Client: My target is thiamine-phosphate synthase from Magnetococcales, an enzyme of vitamin B1 biosynthesis. The site is a pocket lined by strands and rimmed by loops and helices.

Target sequence: MDARAVIRGVYPIIDAGWIARSGFDADPREVAAQMAALGVSVTQLRGKGDGGDFHRFAQPWMAALRAAAPGIRVIVNDRVDIALALQADGVHVGQSDLPVAVARQLMGPGKLVGTSTHTPEEIAAAQADGVDSAGFGPIYAPGAKDDPYPVNQGLHKLRDAVTLAGDLPLTAIGGITLQTLPDIAATGVASAAMISDLWRDDWAGRLAQATRLWAQA

Starting nanobody: QVQLVESGGGLVQAGGSLRLSCAASGFTISGYHAHWYRQAPGKEREWVAAIFSSGGSTHYADSVKGRFTISRDNAKNTVYLQMNSLKPEDTAVYYCNVFDEWLGDPEDWYWGQGTQVTVSA

A model of the two together, with the target as the first chain:
């Protein structure tokens, strides 16, 4: 599986916490069908907290994606055990989750293993670990005004990260909206993760606009 | 229910030390960046320290650098602020804050209630 062909463009993140908190209630099959119709290549199932609750959340989404969008690769966040149980196409592990080498061994051949990065040193470590992709961010943190050491990276650091990463596809993460998406695409980053700005009342139109904005940049 | 509870504040003499704790419940803090802020009477809330979700990167305001240390203990679901060489200027209510780096939404900022630190001359 070629990571550069998969990890590209708008990367919708189906986050259990956001969906519960926002009241987003669209039918997962309709969401999957719209993703497929728009040429989305990758999506992620994400849930923090109890693993049993996340597995119950993720099952109907995986079923919908396989039925209505069989060409879309599905990444499971953090939990290698749940990724295996759902027969996901890959896993994305954070710095405090299983080491990349262990996740790769458990996932087996033909699966994607990604990780999160926040600094040039972490990008270099991810390259040395041989990950298939890396997240970089947060780009736009929701802000305490004038946080002088934000976890917020901004476009400048994102451009530097893209250069440093070379052939490693990066995903920009954190606070990306339809309004900021063209700036993200212009950095040359491989993909942009989007969550809360997609899963709203007009989600289908927002997803279409996101893919259009990405293509035009 | 997501909740952060700070503890460990109190009255201490200048030059002394305190250790603040921020205990999370309803979620696992390992996936979150954590911060300490403080607010002195009549002043705006100011950032004090940060620790990335990755656990390795720590950052400090210039006014506390070398004296304060932020850390985390995933087994206890808790973030700490070790405050050494305290000065009267450190007197403030100290707040713990976390957020999920993927979301970036203001509603994903979680704040504790604050704990009072008073440093006497």
């Amino acid at each position: 599986m070629d990571a550069r062909a998969v990890i590209r463009g708008v990367y919708p993140i189906i986050d259990a916490g956001w969906i519960a908190r926002s009241g987003f209630d669209a039918d997962p099959r309709e969401v999957a069908a719209q993703m497929a119709a728009l040429g989305v290549s990758v999506t992620q199932l994400r849930g923090k907290g109890d693993g049993g609750d996340f597995h119950r959340f993720a099952q109907p989404w995986m079923a919908a994606l396989r039925a209505a969008a069989p060409g879309i690769r599905v990444i499971v966040n953090d939990r290698v055990d749940i990724a295996l149980a759902l027969q996901a196409d890959g896993v994305h592990v954070g710095q405090s989750d299983l080491p990349v080498a262990v996740a790769r061994q458990l996932m087996g051949p033909g699966k994607l293993v990604g990780t999160s990065t926040h600094t040039p040193e972490e990008i270099a470590a991810a390259q040395a670990d041989g990950v298939d992709s890396a997240g970089f961010g947060p780009i736009y943190a929701p802000g305490a005004k004038d946080d002088p050491y934000p976890v917020n990276q901004g476009l400048h650091k994102l451009r530097d990260a893209v250069t440093l990463a070379g052939d490693l596809p990066l995903t920009a993460i954190g606070g990306i909206t339809l309004q900021t998406l063209p700036d993200i695409a212009a950095t040359g980053v491989a993909s942009a993760a989007m969550i809360s700005d997609l899963w709203r009342d007009d989600w289908a139109g927002r997803l279409a606009q996101a893919t259009r904005l990405w293509a035009q940049a | 229910q997501v909740q952060l509870v700070e503890s460990g504040g109190g009255l201490v003499q200048a030059g002394g030390s305190l250790r603040l704790s921020c205990a999370a419940s309803g979620f696992t803090i390992s996936g979150y960046h954590a911060h300490w802020y403080r607010q002195a009477p009549g002043k705006e809330r100011e950032w004090v320290a940060a620790i990335f979700s990755s656990g390795g990167s720590t950052h400090y305001a210039d006014s506390v650098k070398g004296r304060f240390t932020i850390s985390r203990d995933n087994a206890k679901n808790t973030v700490y602020l070790q405050m050494n060489s305290l000065k009267p200027e450190d007197t403030a209510v100290y707040y713990c804050n976390v957020f999920d780096e993927w979301l970036g939404d203001p509603e994903d900022w979680y704040w504790g209630q604050g704990t009072q630190v008073t440093v006497s001359a």

Consultant: All structures and binding effects here are a model's predictions, not measurements. Each mutant is compared with the template, the best design so far.

Client: What does S54R/W102V do to the strength of the complex?

Consultant: It is predicted to weaken it greatly. In the template, CDR2's S54 hydrogen-bonds to target E122, while CDR3's W102 reaches into the pocket among target I13, Q44, R46, H92, I173 and A193. The mutant cannot be placed reliably, and neither substitution can be blamed alone.

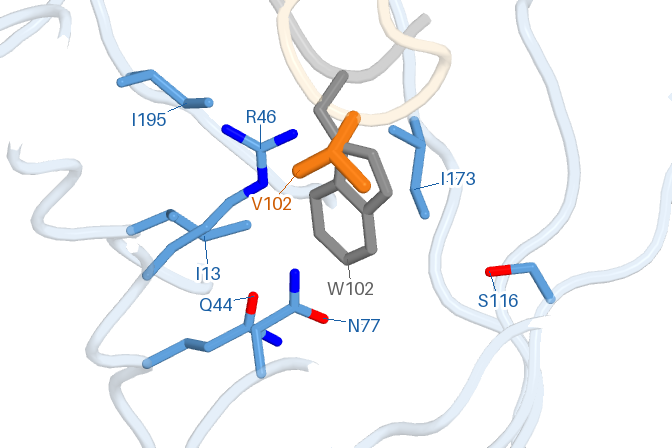
W102V near target I13, R46 and I173, with the old side chain gray, the new one orange and target residues blue. Throughout, dashed lines are the polar contacts of just the one model drawn; the text follows the consensus of the predictions, so the two can differ.

Client: Compared with the template, does W102Y/G104W bind better?

Consultant: No, predicted binding declines sharply. The ring at binder position 102 shrinks, while G104, which only grazes target A141, P142 and G175, becomes bulky. CDR3 may no longer fit, but there is no dependable pose to confirm that.

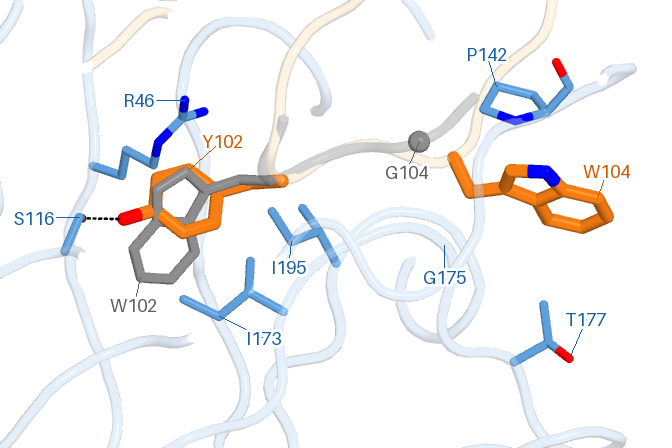
W102Y/G104W near target R46, P142, I173 and G175.

Client: How does W109Q change affinity?

Consultant: It probably raises it, by the prediction, so this becomes the template. Both side chains at this CDR3 position rest against target P142, suggesting a large aromatic is unnecessary. Binder Y32 gains contact with target K48, and binder E101 loses target I173, but neither clearly explains the gain.

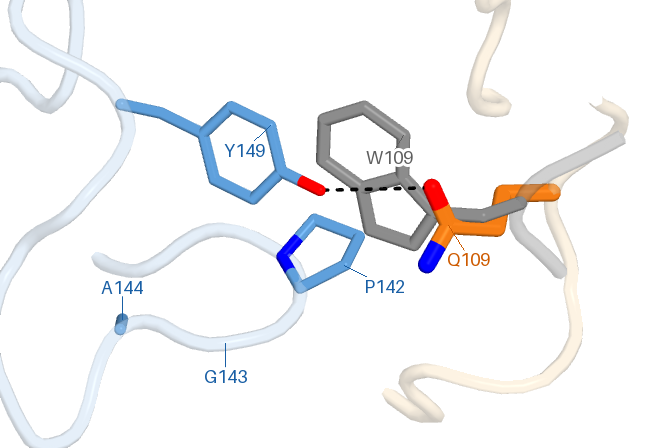
W109Q near target P142, A144 and Y149.

Client: Does G104A improve complementarity at the interface?

Consultant: No, modelled binding worsens. Glycine brushes target G175, and alanine adds only a faint touch on I176. Meanwhile binder W102 loses target I13, Q44 and H92, so the added methyl may shift the loop in this template.

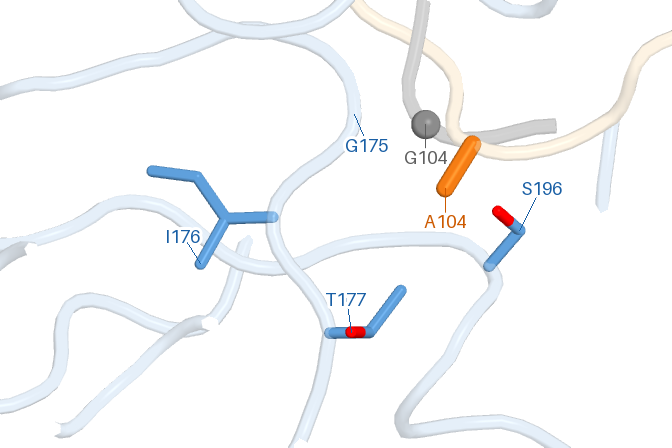
G104A near target G175, I176 and S196.

Client: What happens to affinity when W102V is introduced alone?

Consultant: Predicted affinity falls. Valine keeps target R46 and I173 but gives up I13, Q44, H92 and A193. It is presumably too short to fill the pocket as this template's tryptophan does.

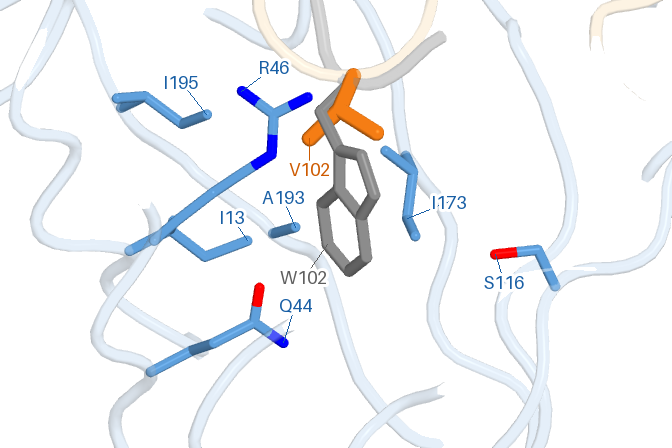
W102V near target I13, Q44, R46 and I173.

Client: Would ordering H33S/F99W give me a better binder?

Consultant: Yes, a better binder is predicted, and both substitutions join the template. In CDR1, serine gives up histidine's contacts with target H118 and P138. In CDR3, the larger ring keeps target P142 and trades A141 for Y149. Binder W102 also shifts from target I13, Q44 and R46 toward H118, G137 and P138. Shrinking one side chain may make room for the other, but their contributions cannot be separated.

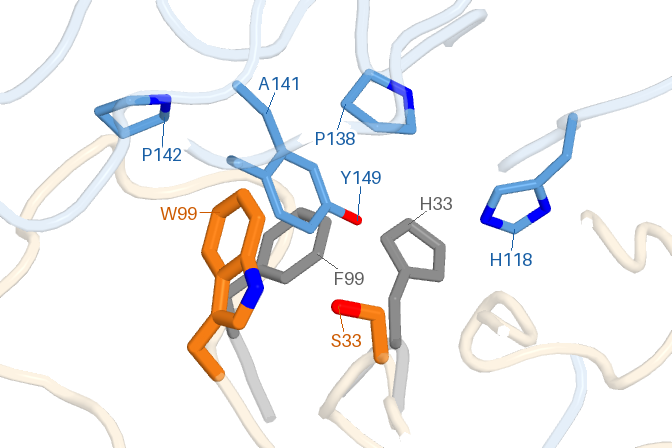
H33S/F99W near target H118, P138, P142 and Y149.

Client: What does G31R/E101H do to the strength of the complex?

Consultant: It weakens it greatly in the prediction. In CDR1, R31 keeps the backbone hydrogen bond to target K48 and adds salt bridges to target D78 and D97. In CDR3, H101 retains glutamate's hydrogen bond to target H118 and contact with P138. These contacts do not explain the loss.

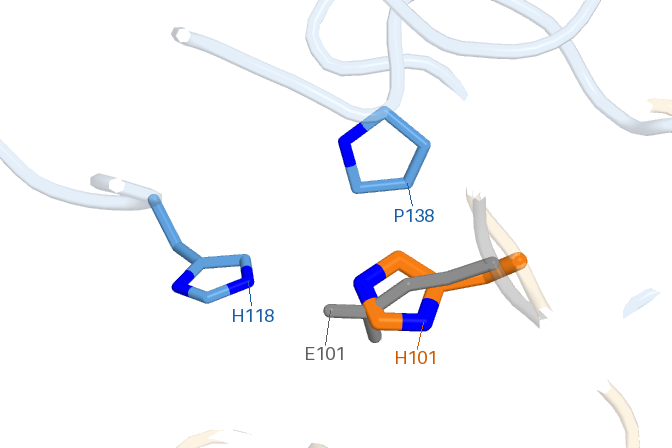
E101H near target H118 and P138.

Client: Against the current template, does W102V improve binding?

Consultant: No, predicted binding is on a par, and the template keeps W102. Here tryptophan lies against target S116, H118, G137, P138 and I173; valine touches R46 and I173, while binder L103 gains target W18. Having already left several pocket contacts, tryptophan may be less costly to replace than before.

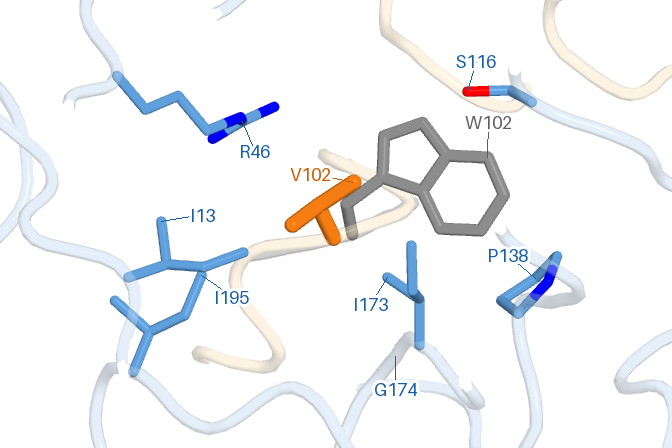
W102V near target R46, S116, P138 and I173.

Client: How does Y32D/E101M change affinity?

Consultant: It is expected to lower it considerably. CDR1's D32 swaps packing against target K48 for a salt bridge, but methionine cannot keep E101's hydrogen bond to target H118. Binder G31 and S54 also lose their hydrogen bonds to target K48 and E122. The new charge pair apparently cannot offset the disturbed polar network.

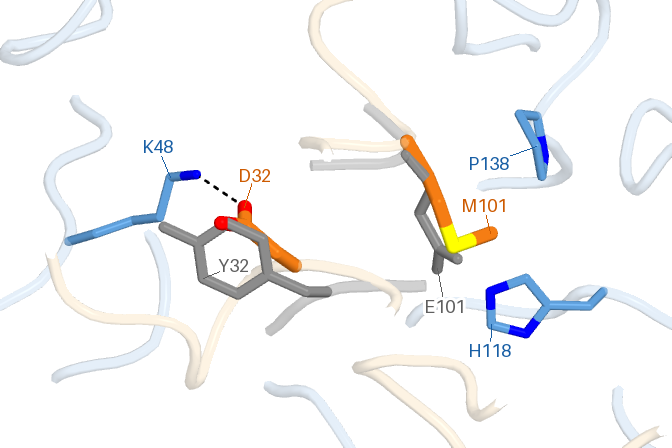
Y32D/E101M near target K48, H118 and P138.

Client: Does F52H/D100Q make the interface more complementary?

Consultant: No, computed binding is far worse, with no trustworthy placement. In the template, CDR2's F52 covers target H118, P138 and V151, and CDR3's D100 forms salt bridges with target R46 and K48. A more polar ring and a lost negative charge could each hurt.

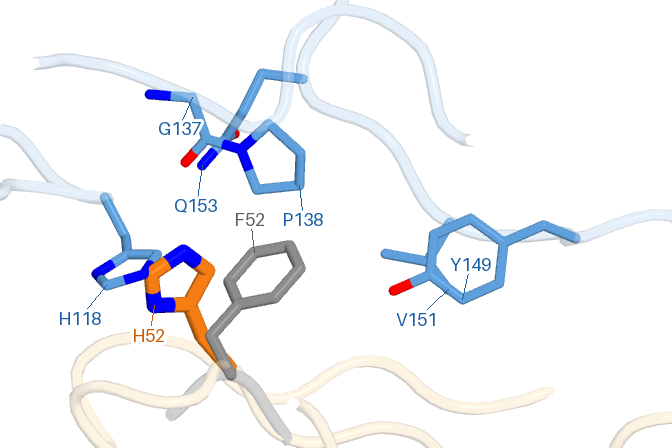
F52H, overlaid on the template's pose, near target H118, P138 and V151.

Client: What happens to affinity with D105A/D108L?

Consultant: It falls in the prediction. These CDR3 positions still touch target W18 and R21 respectively, but both salt bridges to R21 disappear, as does binder D100's bridge to target K48. A new hydrogen bond from binder Y110 to R21 seems insufficient compensation.

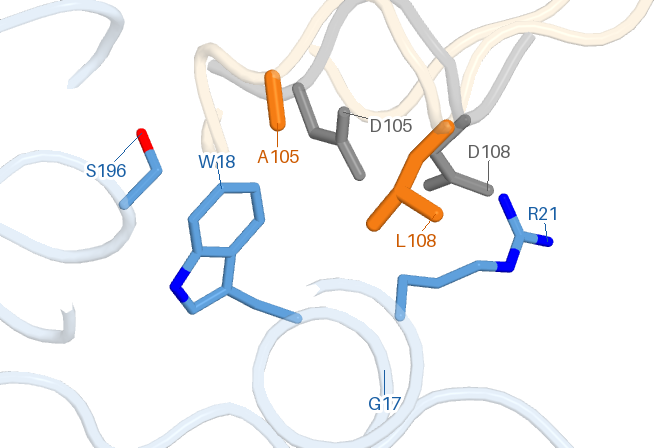
D105A/D108L near target W18 and R21.

Client: Would ordering F52I/G104W get me a better binder?

Consultant: No, a worse one is predicted. Isoleucine keeps target H118 and V151 but loses P138. W104 retains glycine's backbone hydrogen bond to target S196 and adds contact with P142. Reduced coverage by CDR2 or crowding in CDR3 could be responsible.

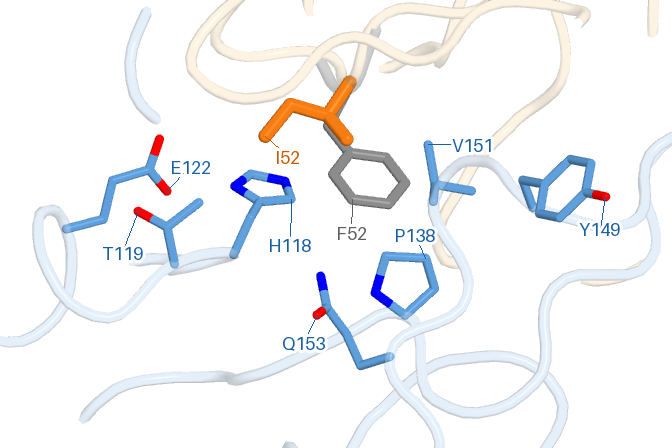
F52I near target H118, P138 and V151.

Client: What does D100F/D105T do to the complex's strength?

Consultant: It is predicted to weaken it severely, leaving no reliable pose. The template's aspartates pair with target R46, K48 and R21. Neutral replacements cannot form those salt bridges, which plausibly matters beside so much positive charge.

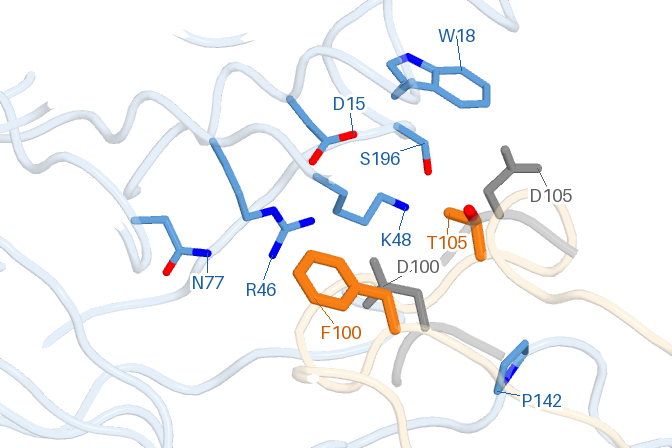
D100F/D105T near target W18, R46 and K48.

Client: Does G31E bind better than the template?

Consultant: No, modelled binding is comparable, so G31 stays. The hydrogen bond to target K48 uses the backbone and survives. Glutamate adds packing against K48 but approaches the negative target D78, and those effects may cancel.

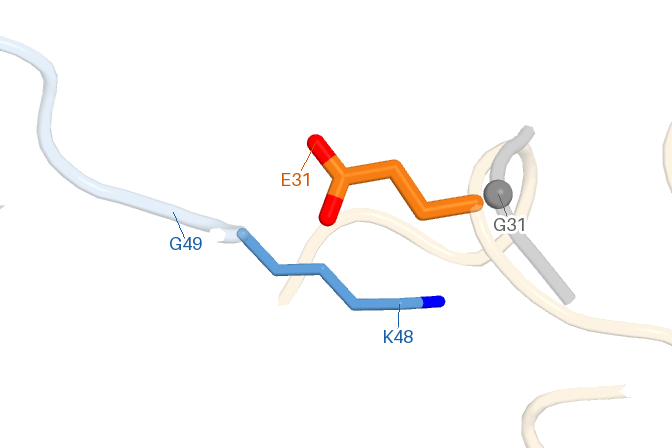
G31E near target K48 and G49.

Client: How does S53G/D105G change affinity?

Consultant: The prediction is that it lowers it. CDR2's position 53 loses a light touch on target H118. Position 105 loses packing against target W18 and its salt bridge to R21, and merely grazes P142. Binder S54 also lets go of target Q95 and E122. The glycines may additionally loosen both loops.

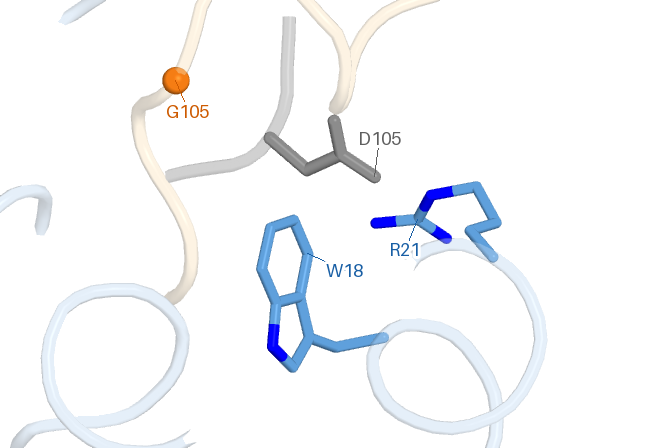
D105G near target W18 and R21.

Client: Does G104A/D108M improve complementarity?

Consultant: Yes, predicted binding improves, and both enter the template. A104 exchanges a backbone hydrogen bond to target S196 for packing against G174. M108 gives up the salt bridge to target R21 but spreads across the target helix at G17, W18 and R21, a surface that suits a flexible nonpolar chain. Binder W102 regains target I13, although several contacts with target K48 go. G104A alone hurts an earlier template, which points toward methionine, but no mutant isolates it.

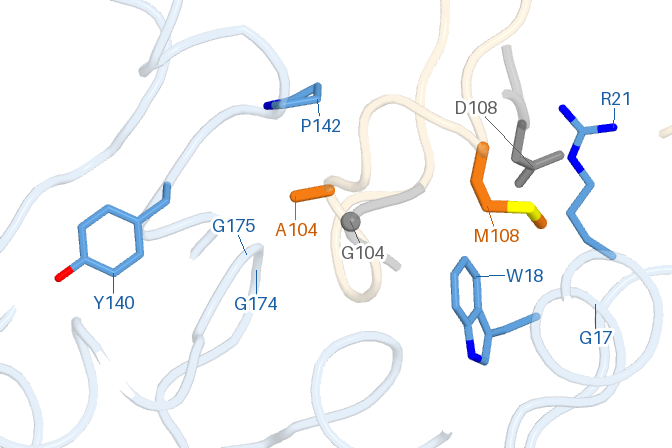
G104A/D108M near target G17, W18, R21 and G174.

Client: What happens to affinity when W99F/M108D is introduced?

Consultant: Computed affinity falls, so the template stands. Both substitutions restore starting residues. Phenylalanine keeps target P142 and gains V151 but loses P138 and A141. Aspartate recovers the salt bridge to target R21 but loses G17 and W18. Together, the broader packing of W99 and M108 appears worth more than that charge pair.

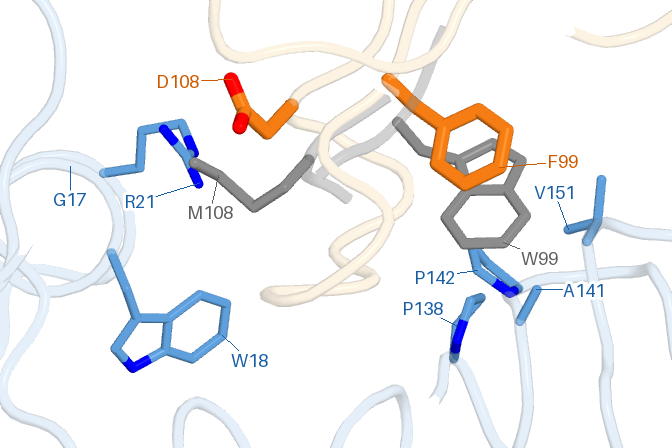
W99F/M108D near target W18, R21, P138 and P142.

Client: Which design is best overall?

Consultant: The one carrying H33S/F99W/G104A/D108M/W109Q. It is predicted to bind far better than the start, with a confidently modelled interface.

Final sequence: QVQLVESGGGLVQAGGSLRLSCAASGFTISGYSAHWYRQAPGKEREWVAAIFSSGGSTHYADSVKGRFTISRDNAKNTVYLQMNSLKPEDTAVYYCNVWDEWLADPEMQYWGQGTQVTVSA

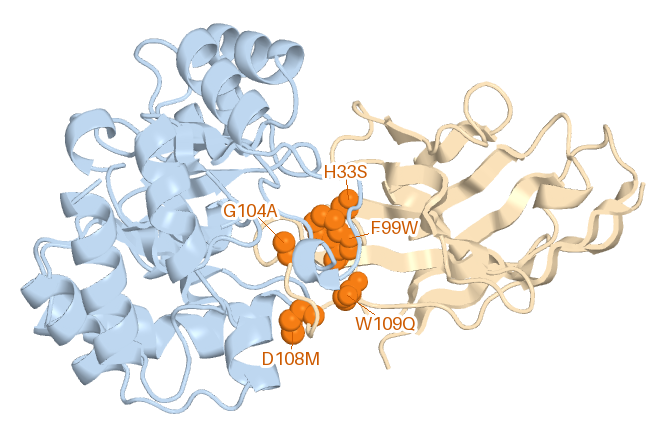
The final complex, with the target pale blue, the binder pale orange and side chains that differ from the start as orange spheres.

Client: What does this target want from a binder?

Consultant: The predictions favor a CDR3 that fills the pocket and covers its rim. That means tryptophan at 102 against target I13, H92 and I173, though its advantage over valine depends on the template. They also favor a large aromatic at 99 over target P138 and P142, paired with serine at 33; methionine at 108 against the target's W18 helix, paired with alanine at 104; and glutamine over tryptophan at 109.

Around that packing, they favor keeping binder D100 for target R46, E101 for target H118, and D105, which finally hydrogen-bonds to target S196. In CDR2, aromatic F52 covers target P138 and V151, while the small polar S53 and S54 bond to target H118 and E122.

They argue against removing the acids at binder positions 100, 101 and 105, replacing F52, or putting tryptophan at 104, though each warning rests on paired substitutions. An added salt bridge is no guarantee of better predicted binding.